The target is a sulfurtransferase from Bacillaceae: MFIYTVSAIGAGLLYMLYKRYVPVLGVPCREDFSDQLDSNDILLDIRDYNVASKNPINGSYSIPAAYLLRYMEEIPGKQVHIVASDRLEKNWAIRVLRKKGYRVIGYSLAGCGCQ

The starting binder is a nanobody, numbered sequentially rather than by an antibody scheme: EVQLVESGGGVVQPGGSLRLSCAASGFTKHFLFMYWYRQAAGIERELIASITSSGSIDYVKSVKGRFTISRDNSENTMYLQMNSLRAEDTGLYYCAKSSRVGPDDDGEPSEDYGYWGQGTLVTVSS

The predicted pose of the binder on its target:
């Protein structure tokens, strides 16, 4: 009885940690995204306002991650390349966008580059 | 170069109506937020109405029920229908459009993501 309950809680915690830290499969990191985007592709900057204002990205749509669920339908296309501050922000955004039918074609990490 | 041009301002009596237009030239990109601001003499510019690319609309209390923001089907032109005008509505009316959601901390679109028109003057006087 106790062993199965503890194991279920442990498995749930490991799954939550796995989702939090493991990269989302099938989305390449691109540092030279401007050369690879078609005119129909959307450059989506999900960094916080302050970070984006200090280092603006030409041609991007700025929807901070905190507002993405609220304003996702405002995105004027279904194929997006995201720019994020860190891997947690990137992983979350890819999952949310995919769940709503967006195709995430790539990502960039503005602070640390691709690893 | 990207430019926004307001038109439709003028002199009108209290209770009258005006329709402002904001047209864009040189744009190749969709905007997420579109705004009308007004500035009375000696006062900071204030946001009065907004519309998003999906059609969500918001107004300040002082104009709600009297002003209507809208856009055409192509989203090239935004409009502000002003009814039941009052003397306190006198001022310079600006349109702004932004590729960022919401205004920055100072209540206006960021200069890096936003564009402003030159303004059109509305005078409400008898």
């Amino acid at each position: 009885m106790f062993i199965y309950t503890v194991s279920a809680i442990g498995a749930g915690l490991l799954y939550m940690l796995y989702k939090r830290y493991v990269p989302v499969l099938g989305v390449p990191c691109r540092e030279d995204f401007s050369d690879q985007l078609d005119s129909n592709d959307i450059l989506l900057d999900i960094r916080d306002y302050n970070v984006a204002s200090k280092n603006p990205i030409n041609g991007s749509y700025s929807i901070p991650a905190a507002y993405l669920l609220r304003y996702m339908e405002e995105i004027p296309g279904k194929q997006v390349h995201i720019v994020a501050s860190d891997r947690l922000e990137k992983n979350w955004a890819i999952r949310v966008l995919r769940k709503k039918g967006y195709r995430v074609i790539g990502y960039s990490l503005a602070g640390c580059g691709c690893q | 170069e990207v430019q926004l041009v307001e038109s439709g301002g003028g002199v009108v009596q209290p209770g009258g109506s005006l329709r402002l237009s904001c047209a864009a030239s040189g744009f190749t990109k969709h905007f997420l937020f579109m705004y009308w601001y007004r500035q009375a003499a000696g006062i900071e510019r204030e946001l009065i109405a907004s519309i998003t690319s999906s059609g969500s609309i918001d107004y300040v209390k002082s104009v709600k029920g009297r002003f209507t923001i809208s856009r055409d089907n192509s989203e090239n032109t935004m409009y502000l229908q002003m009814n039941s005008l009052r003397a306190e509505d006198t001022g310079l009316y600006y349109c702004a459009k932004s590729s960022r959601v919401g205004p920055d901390d100072d209540g206006e679109p960021s200069e890096d993501y936003g564009y402003w028109g030159q303004g059109t003057l509305v005078t409400v006087s008898s």

The site centers on a target strand, Y61 to I63, flanked by helices carrying Y49, Y67, Y71 and E74. The nanobody reaches it with all three binding loops, CDR1 to CDR3. Every structure and outcome here is computed, and none is measured. Each variant is built on and compared with the best so far, the working design.

Binder S53 and S54, in CDR2, both hydrogen-bond to target E74. Does S53L/S54Y leave affinity intact?

Prediction: No, it drops sharply, and no reliable pose emerges. Replacing both small hydroxyl side chains with bulky ones probably disrupts the hold on E74.

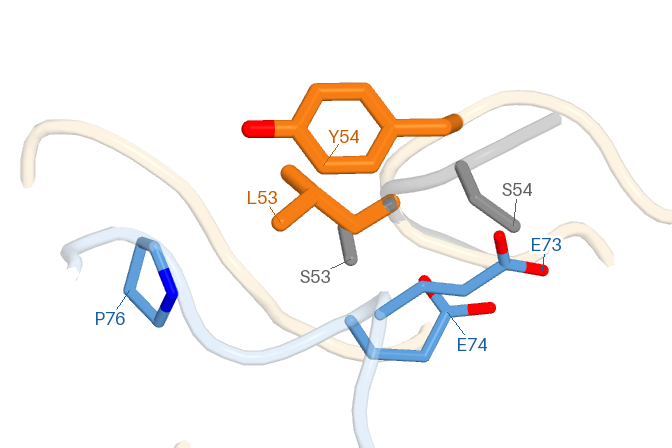
S53L/S54Y overlaid on the earlier pose near target E73, E74 and P76, with old side chains gray, new ones orange and target residues blue. In every panel, a dashed line is a polar contact in that particular model; some don't hold up in repeat predictions, and the text doesn't count them.

In CDR1, K29 rests against target Y61, while binder S53 bonds to target E74. Which binds more tightly, K29F/S53L or the working design?

Prediction: The working design. The variant's placement is uncertain. Leucine cannot replace serine's side-chain hydrogen bonds, though K29F may also contribute.

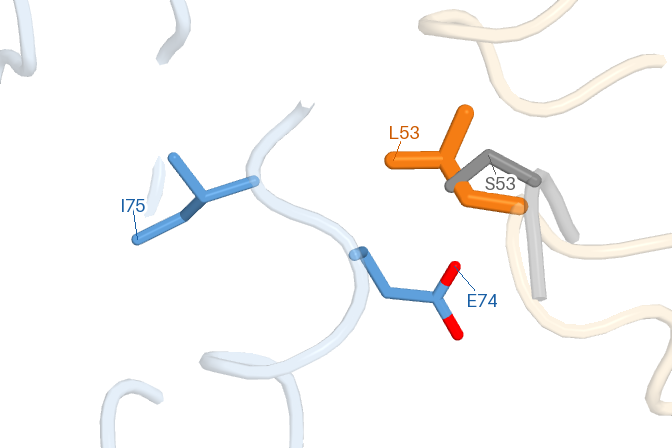
S53L overlaid on the earlier pose, beside target E74 and I75.

L32 in CDR1 nestles against target Y61, I63 and E74, and D112 in CDR3 touches target P56. What's the verdict on L32E/D112M?

Prediction: Much weaker binding, with no dependable pose. A carboxylate likely fits poorly between hydrophobic side chains and another acid.

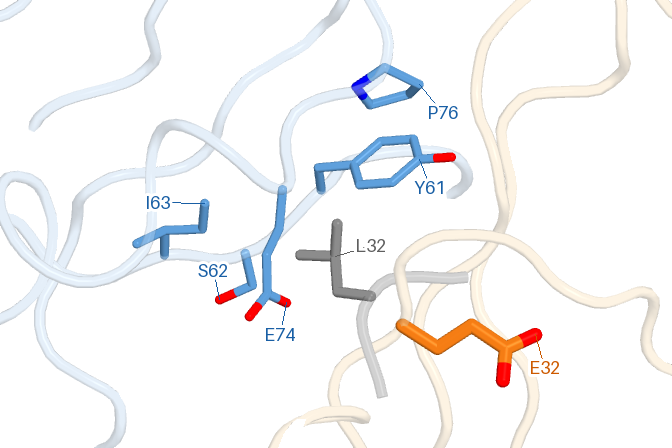
L32E among target Y61, I63 and E74.

F33 in CDR1 contacts target Y71, while S99 in CDR3 touches target Y61 and pairs backbones with target S62. Does the nanobody bind better with F33M/S99T?

Prediction: Yes, and this becomes the working design. T99 keeps serine's contacts, M33 only grazes Y71, and binder K29 leaves Y61. Threonine's preference for extended backbones may steady the pairing, but either substitution could be responsible.

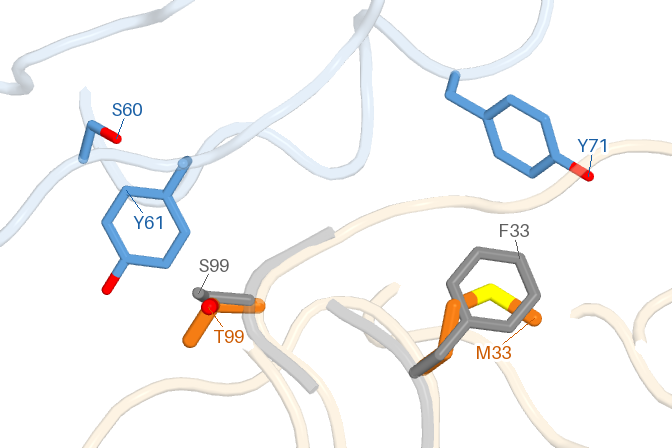
F33M/S99T with target S60, Y61 and Y71.

T52 in CDR2 bonds to and packs against target E74. V101 in CDR3 makes backbone hydrogen bonds to target Y49 and S62 and touches I63 and Y71. Does affinity survive T52S/V101I?

Prediction: No, it falls. S52 keeps the hydrogen bond but loses the packing, while I101 retains valine's contacts and reaches E74. The lost packing or crowding at 101 may outweigh the contacts gained.

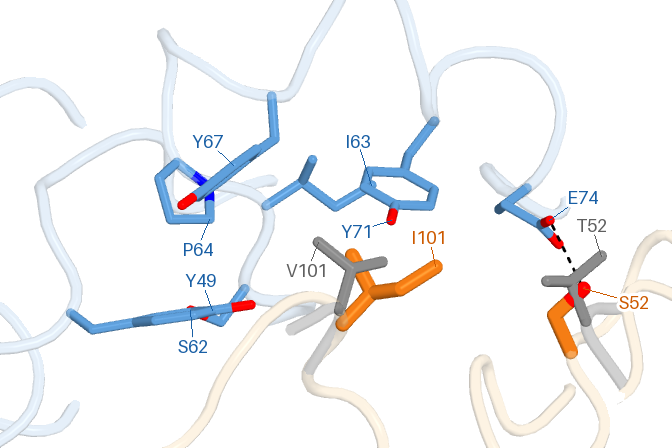
T52S/V101I near target I63, Y71 and E74.

Binder S54 touches target E73 and bonds to E74, and V101 lies against target I63 and Y71. Which binds more tightly, S54F/V101F or the working design?

Prediction: The working design, by far. The variant finds no convincing pose, perhaps because the rings are too large for these close-set positions.

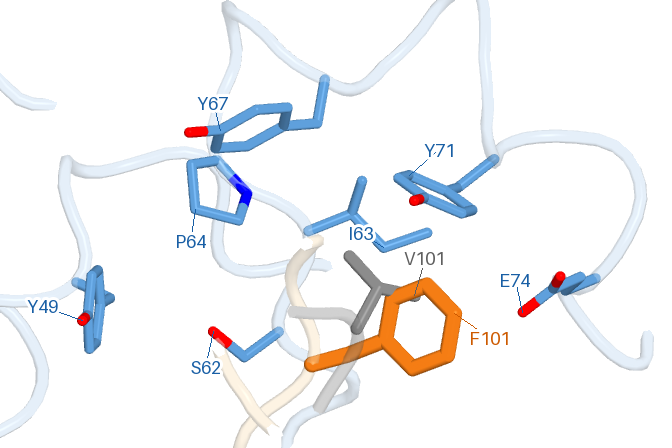
V101F among target Y49, I63, Y67 and Y71.

Binder T52 bonds to target E74, and the backbone of G102 in CDR3 bonds to target Y49. What's the verdict on T52K/G102I?

Prediction: No real change, so the working design stays. Both hydrogen bonds disappear, but K52 lies along target Y71 and E74, and I102 brushes Y49. New packing may offset the loss.

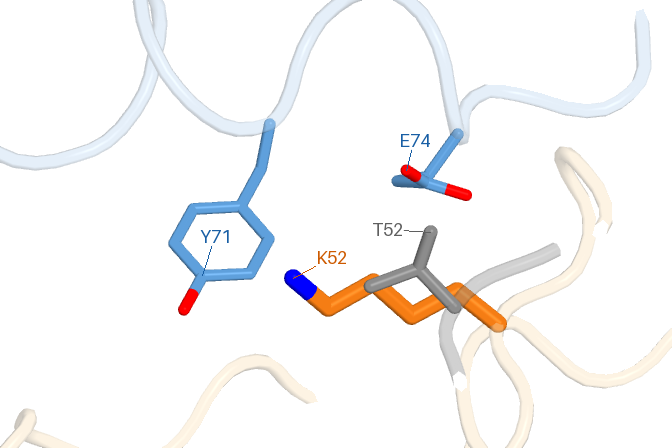
T52K beside target Y71 and E74.

Binder L32 sits against target Y61, I63 and E74, and D112 against target P56. Does L32K/D112Y improve binding?

Prediction: No, it is far worse, with no trustworthy pose. Either charge at 32 now accompanies a large loss, suggesting a need for a nonpolar side chain, although both variants also alter 112.

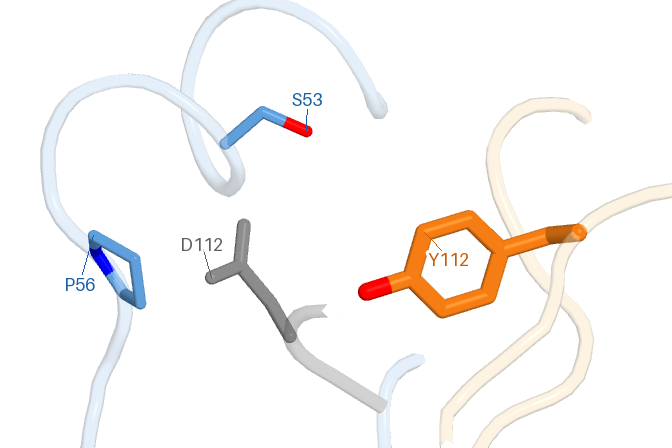
D112Y overlaid on the earlier pose, near target S53 and P56.

T28 in CDR1 has no lasting target contact, while D112 touches target P56. Does T28I/D112E leave affinity intact?

Prediction: Affinity actually rises, and both substitutions carry forward. E112 touches target S53 as well as P56, and binder R100 gains a bond to the backbone of target Y49. Glutamate's extra reach is a plausible cause, though I28, still without steady contact, could act indirectly.

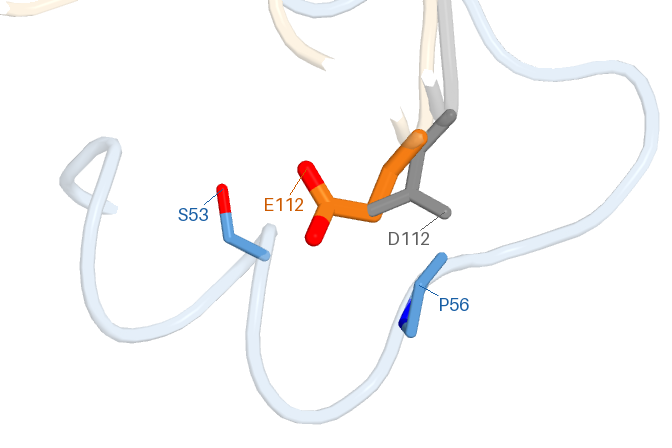
D112E with target S53 and P56.

R100 in CDR3 packs against target Y49 and S62 and hydrogen-bonds to both, plus target S53. Binder L32 contacts target Y61, I63 and E74. Which binds more tightly, L32I/R100K or the working design?

Prediction: The working design, by a wide margin. I32 keeps the same neighbors, but K100 hydrogen-bonds only to S53. Despite new contacts elsewhere, arginine's branched hydrogen-bonding tip or leucine's exact shape seems to be missed.

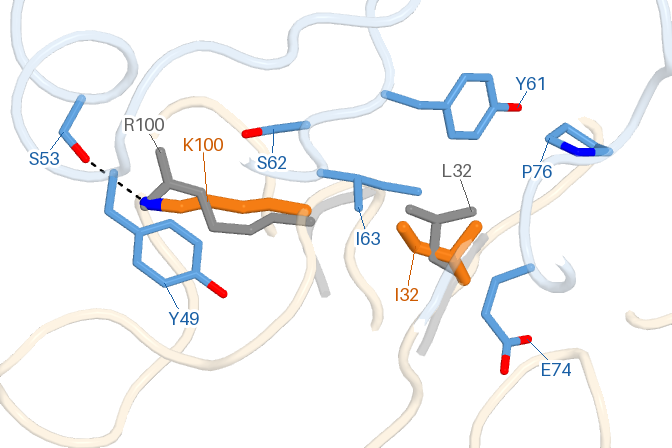
L32I/R100K near target Y49, S53, Y61, S62 and I63.

H30 in CDR1 touches target Y61 and P76 and bonds to Y61 through its backbone, while R100 bridges target Y49, S53 and S62. What's the verdict on H30M/R100W?

Prediction: Strongly unfavorable, and the pose is unresolved. Tryptophan probably cannot reproduce arginine's polar network, and H30M may add to the cost.

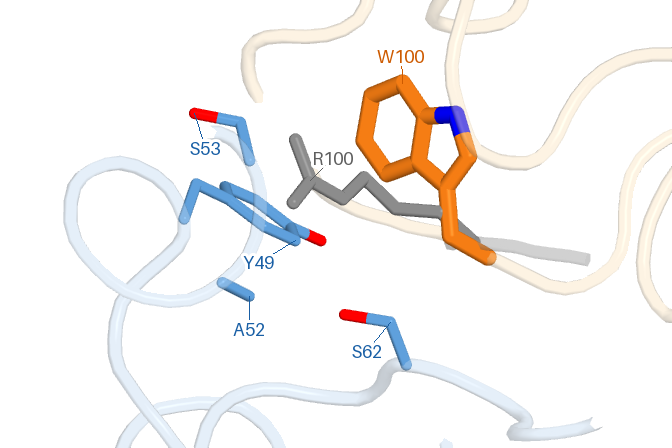
R100W beside target Y49, A52, S53 and S62.

Binder I57 in CDR2 makes no consistent contact, whereas R100 bonds to target Y49, S53 and S62. Is binding better with I57P/R100F?

Prediction: No, much worse. F100 packs against target Y49, S62 and P64 without hydrogen bonds, and binder V101 loses its bond to Y49. Packing appears a poor substitute here, though P57 could also distort CDR2 without touching the target.

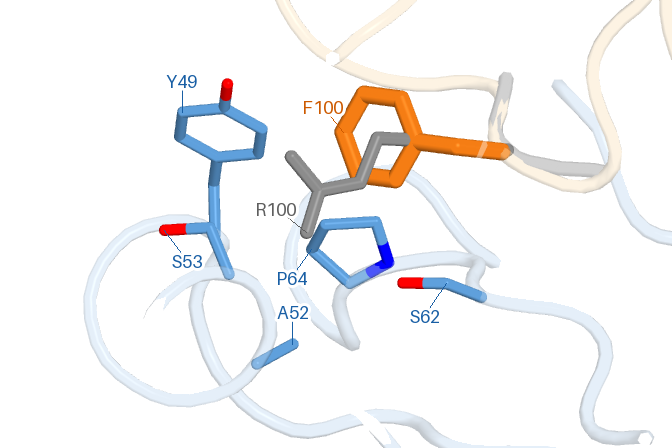
R100F with target Y49, S53, S62 and P64.

Binder S53 hydrogen-bonds to both side chain and backbone of target E74, and G102 now only skims target Y49. Does S53K/G102P preserve affinity?

Prediction: It increases affinity, giving a new working design. K53 keeps its backbone bond to E74 and lies against target E74 and P76. P102 makes a backbone bond to Y49 and meets target Y67 and Y71. Added packing and a stiffer CDR3 may outweigh binder R100's lost bonds to target Y49 and S62.

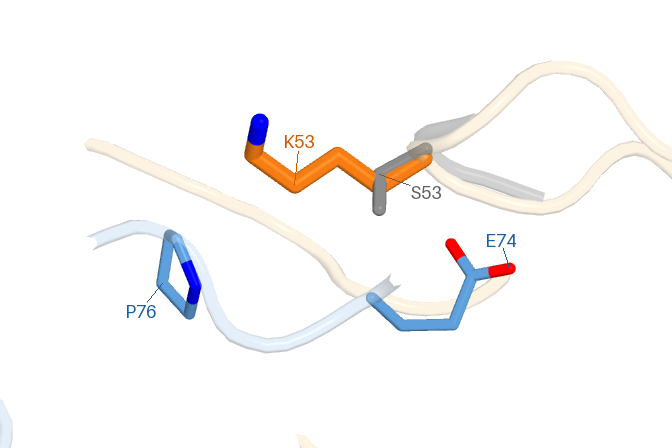
S53K beside target E74 and P76.

Binder L32 now contacts target Y61, I63 and P76, while S54 touches target E73 and bonds to E74. Which binds more tightly, L32G/S54G or the working design?

Prediction: The working design, by a long way. The variant cannot be placed reliably. Glycine removes both side chains and likely loosens both loops.

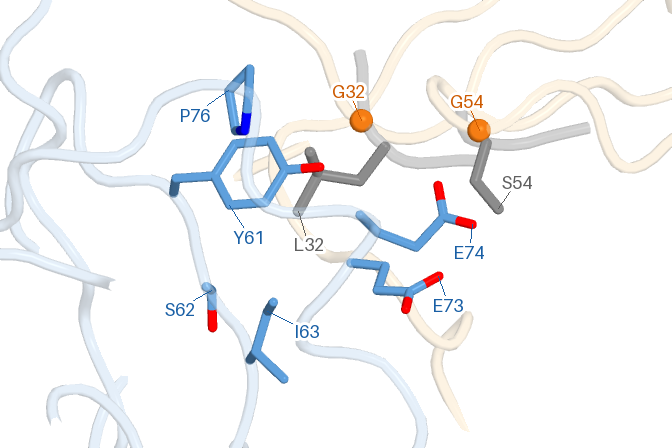
L32G/S54G near target Y61, I63, E73 and E74.

What's the verdict on L32Y/S54H, which puts rings in place of that leucine on target Y61, I63 and P76 and that serine on target E74?

Prediction: Far weaker binding. Y32 abandons leucine's partners for E74. H54 still bonds to E74 and binder K53 gains a salt bridge to it, but loses its backbone bond, and binder T52 lets go. The larger residues seem to displace both loops.

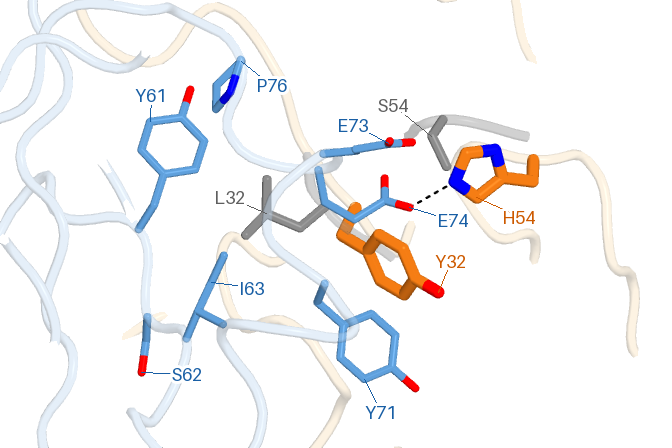
L32Y/S54H with target Y61, I63, E74 and P76.

Binder L32 covers target Y61, I63 and P76, while R100 touches target Y49 and S62 and bonds to target S53. Does L32T/R100S bind better?

Prediction: No, far worse, without a credible pose. Both replacements are probably too short to keep those contacts.

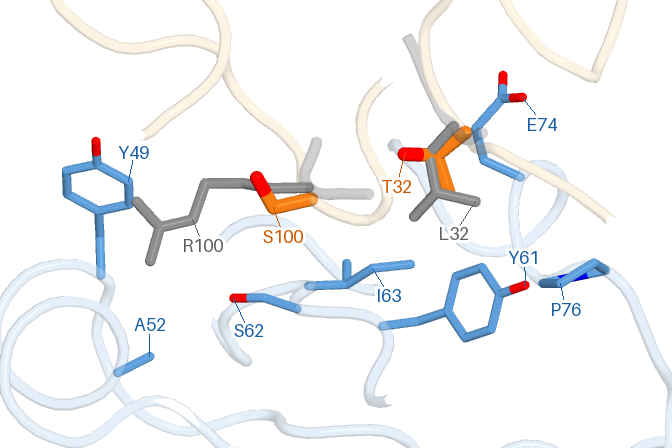
L32T/R100S near target Y49, Y61, S62 and I63.

Binder T52 and K53 both bond to target E74, and K53 also touches target P76. Does T52K/K53S leave affinity intact?

Prediction: Yes, it is about the same, and the working design stays. K52 trades its hydrogen bond for contact with target Y71, while binder S53 regains its side-chain bonds to E74. The two arrangements appear to balance.

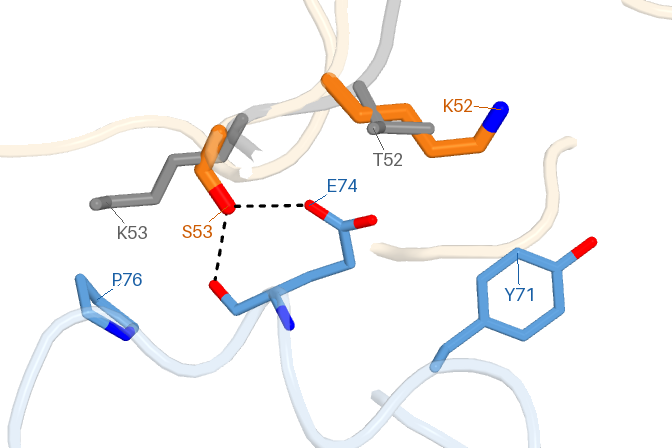
T52K/K53S beside target Y71, E74 and P76.

The best design overall carries T28I/F33M/S53K/S99T/G102P/D112E. It is predicted to bind far better than the start, with moderate confidence in the modelled interface.

Its sequence is: EVQLVESGGGVVQPGGSLRLSCAASGFIKHFLMMYWYRQAAGIERELIASITKSGSIDYVKSVKGRFTISRDNSENTMYLQMNSLRAEDTGLYYCAKSTRVPPDDDGEPSEEYGYWGQGTLVTVSS

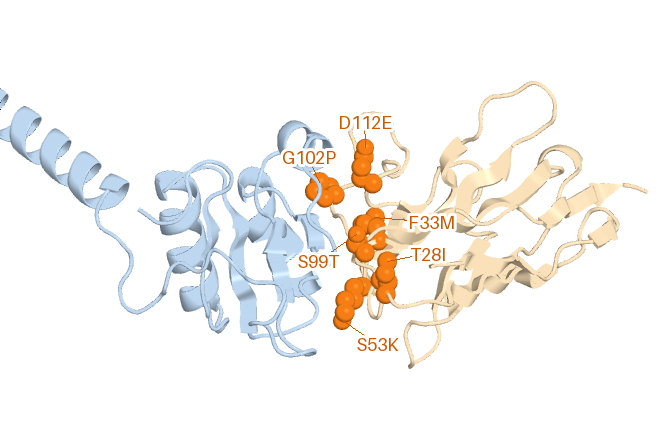
The final complex, with the target pale blue, the binder pale orange and side chains that differ from the start as orange spheres.

The predictions favor a CDR3 that pairs its backbone with target S62 through compact T99 and V101. Around that pairing, they favor arginine at 100 reaching target Y49 and S53, proline at 102 against target Y67 and Y71, and glutamate at 112 by target P56. In CDR1, H30 and a hydrophobic L32 cover the patch formed by target Y61, I63 and P76. CDR2 holds target E74, best with serine at 54, while lysine can be accommodated at 52 or 53.

The substitutions come in pairs, so each single-position preference is an inference. Still, every variant that replaces binder L32, S54 or R100 is predicted to bind far worse. The changes to avoid are charge or a different shape at 32, rings or glycine at 54, anything tried in place of arginine at 100, and extra bulk at 101.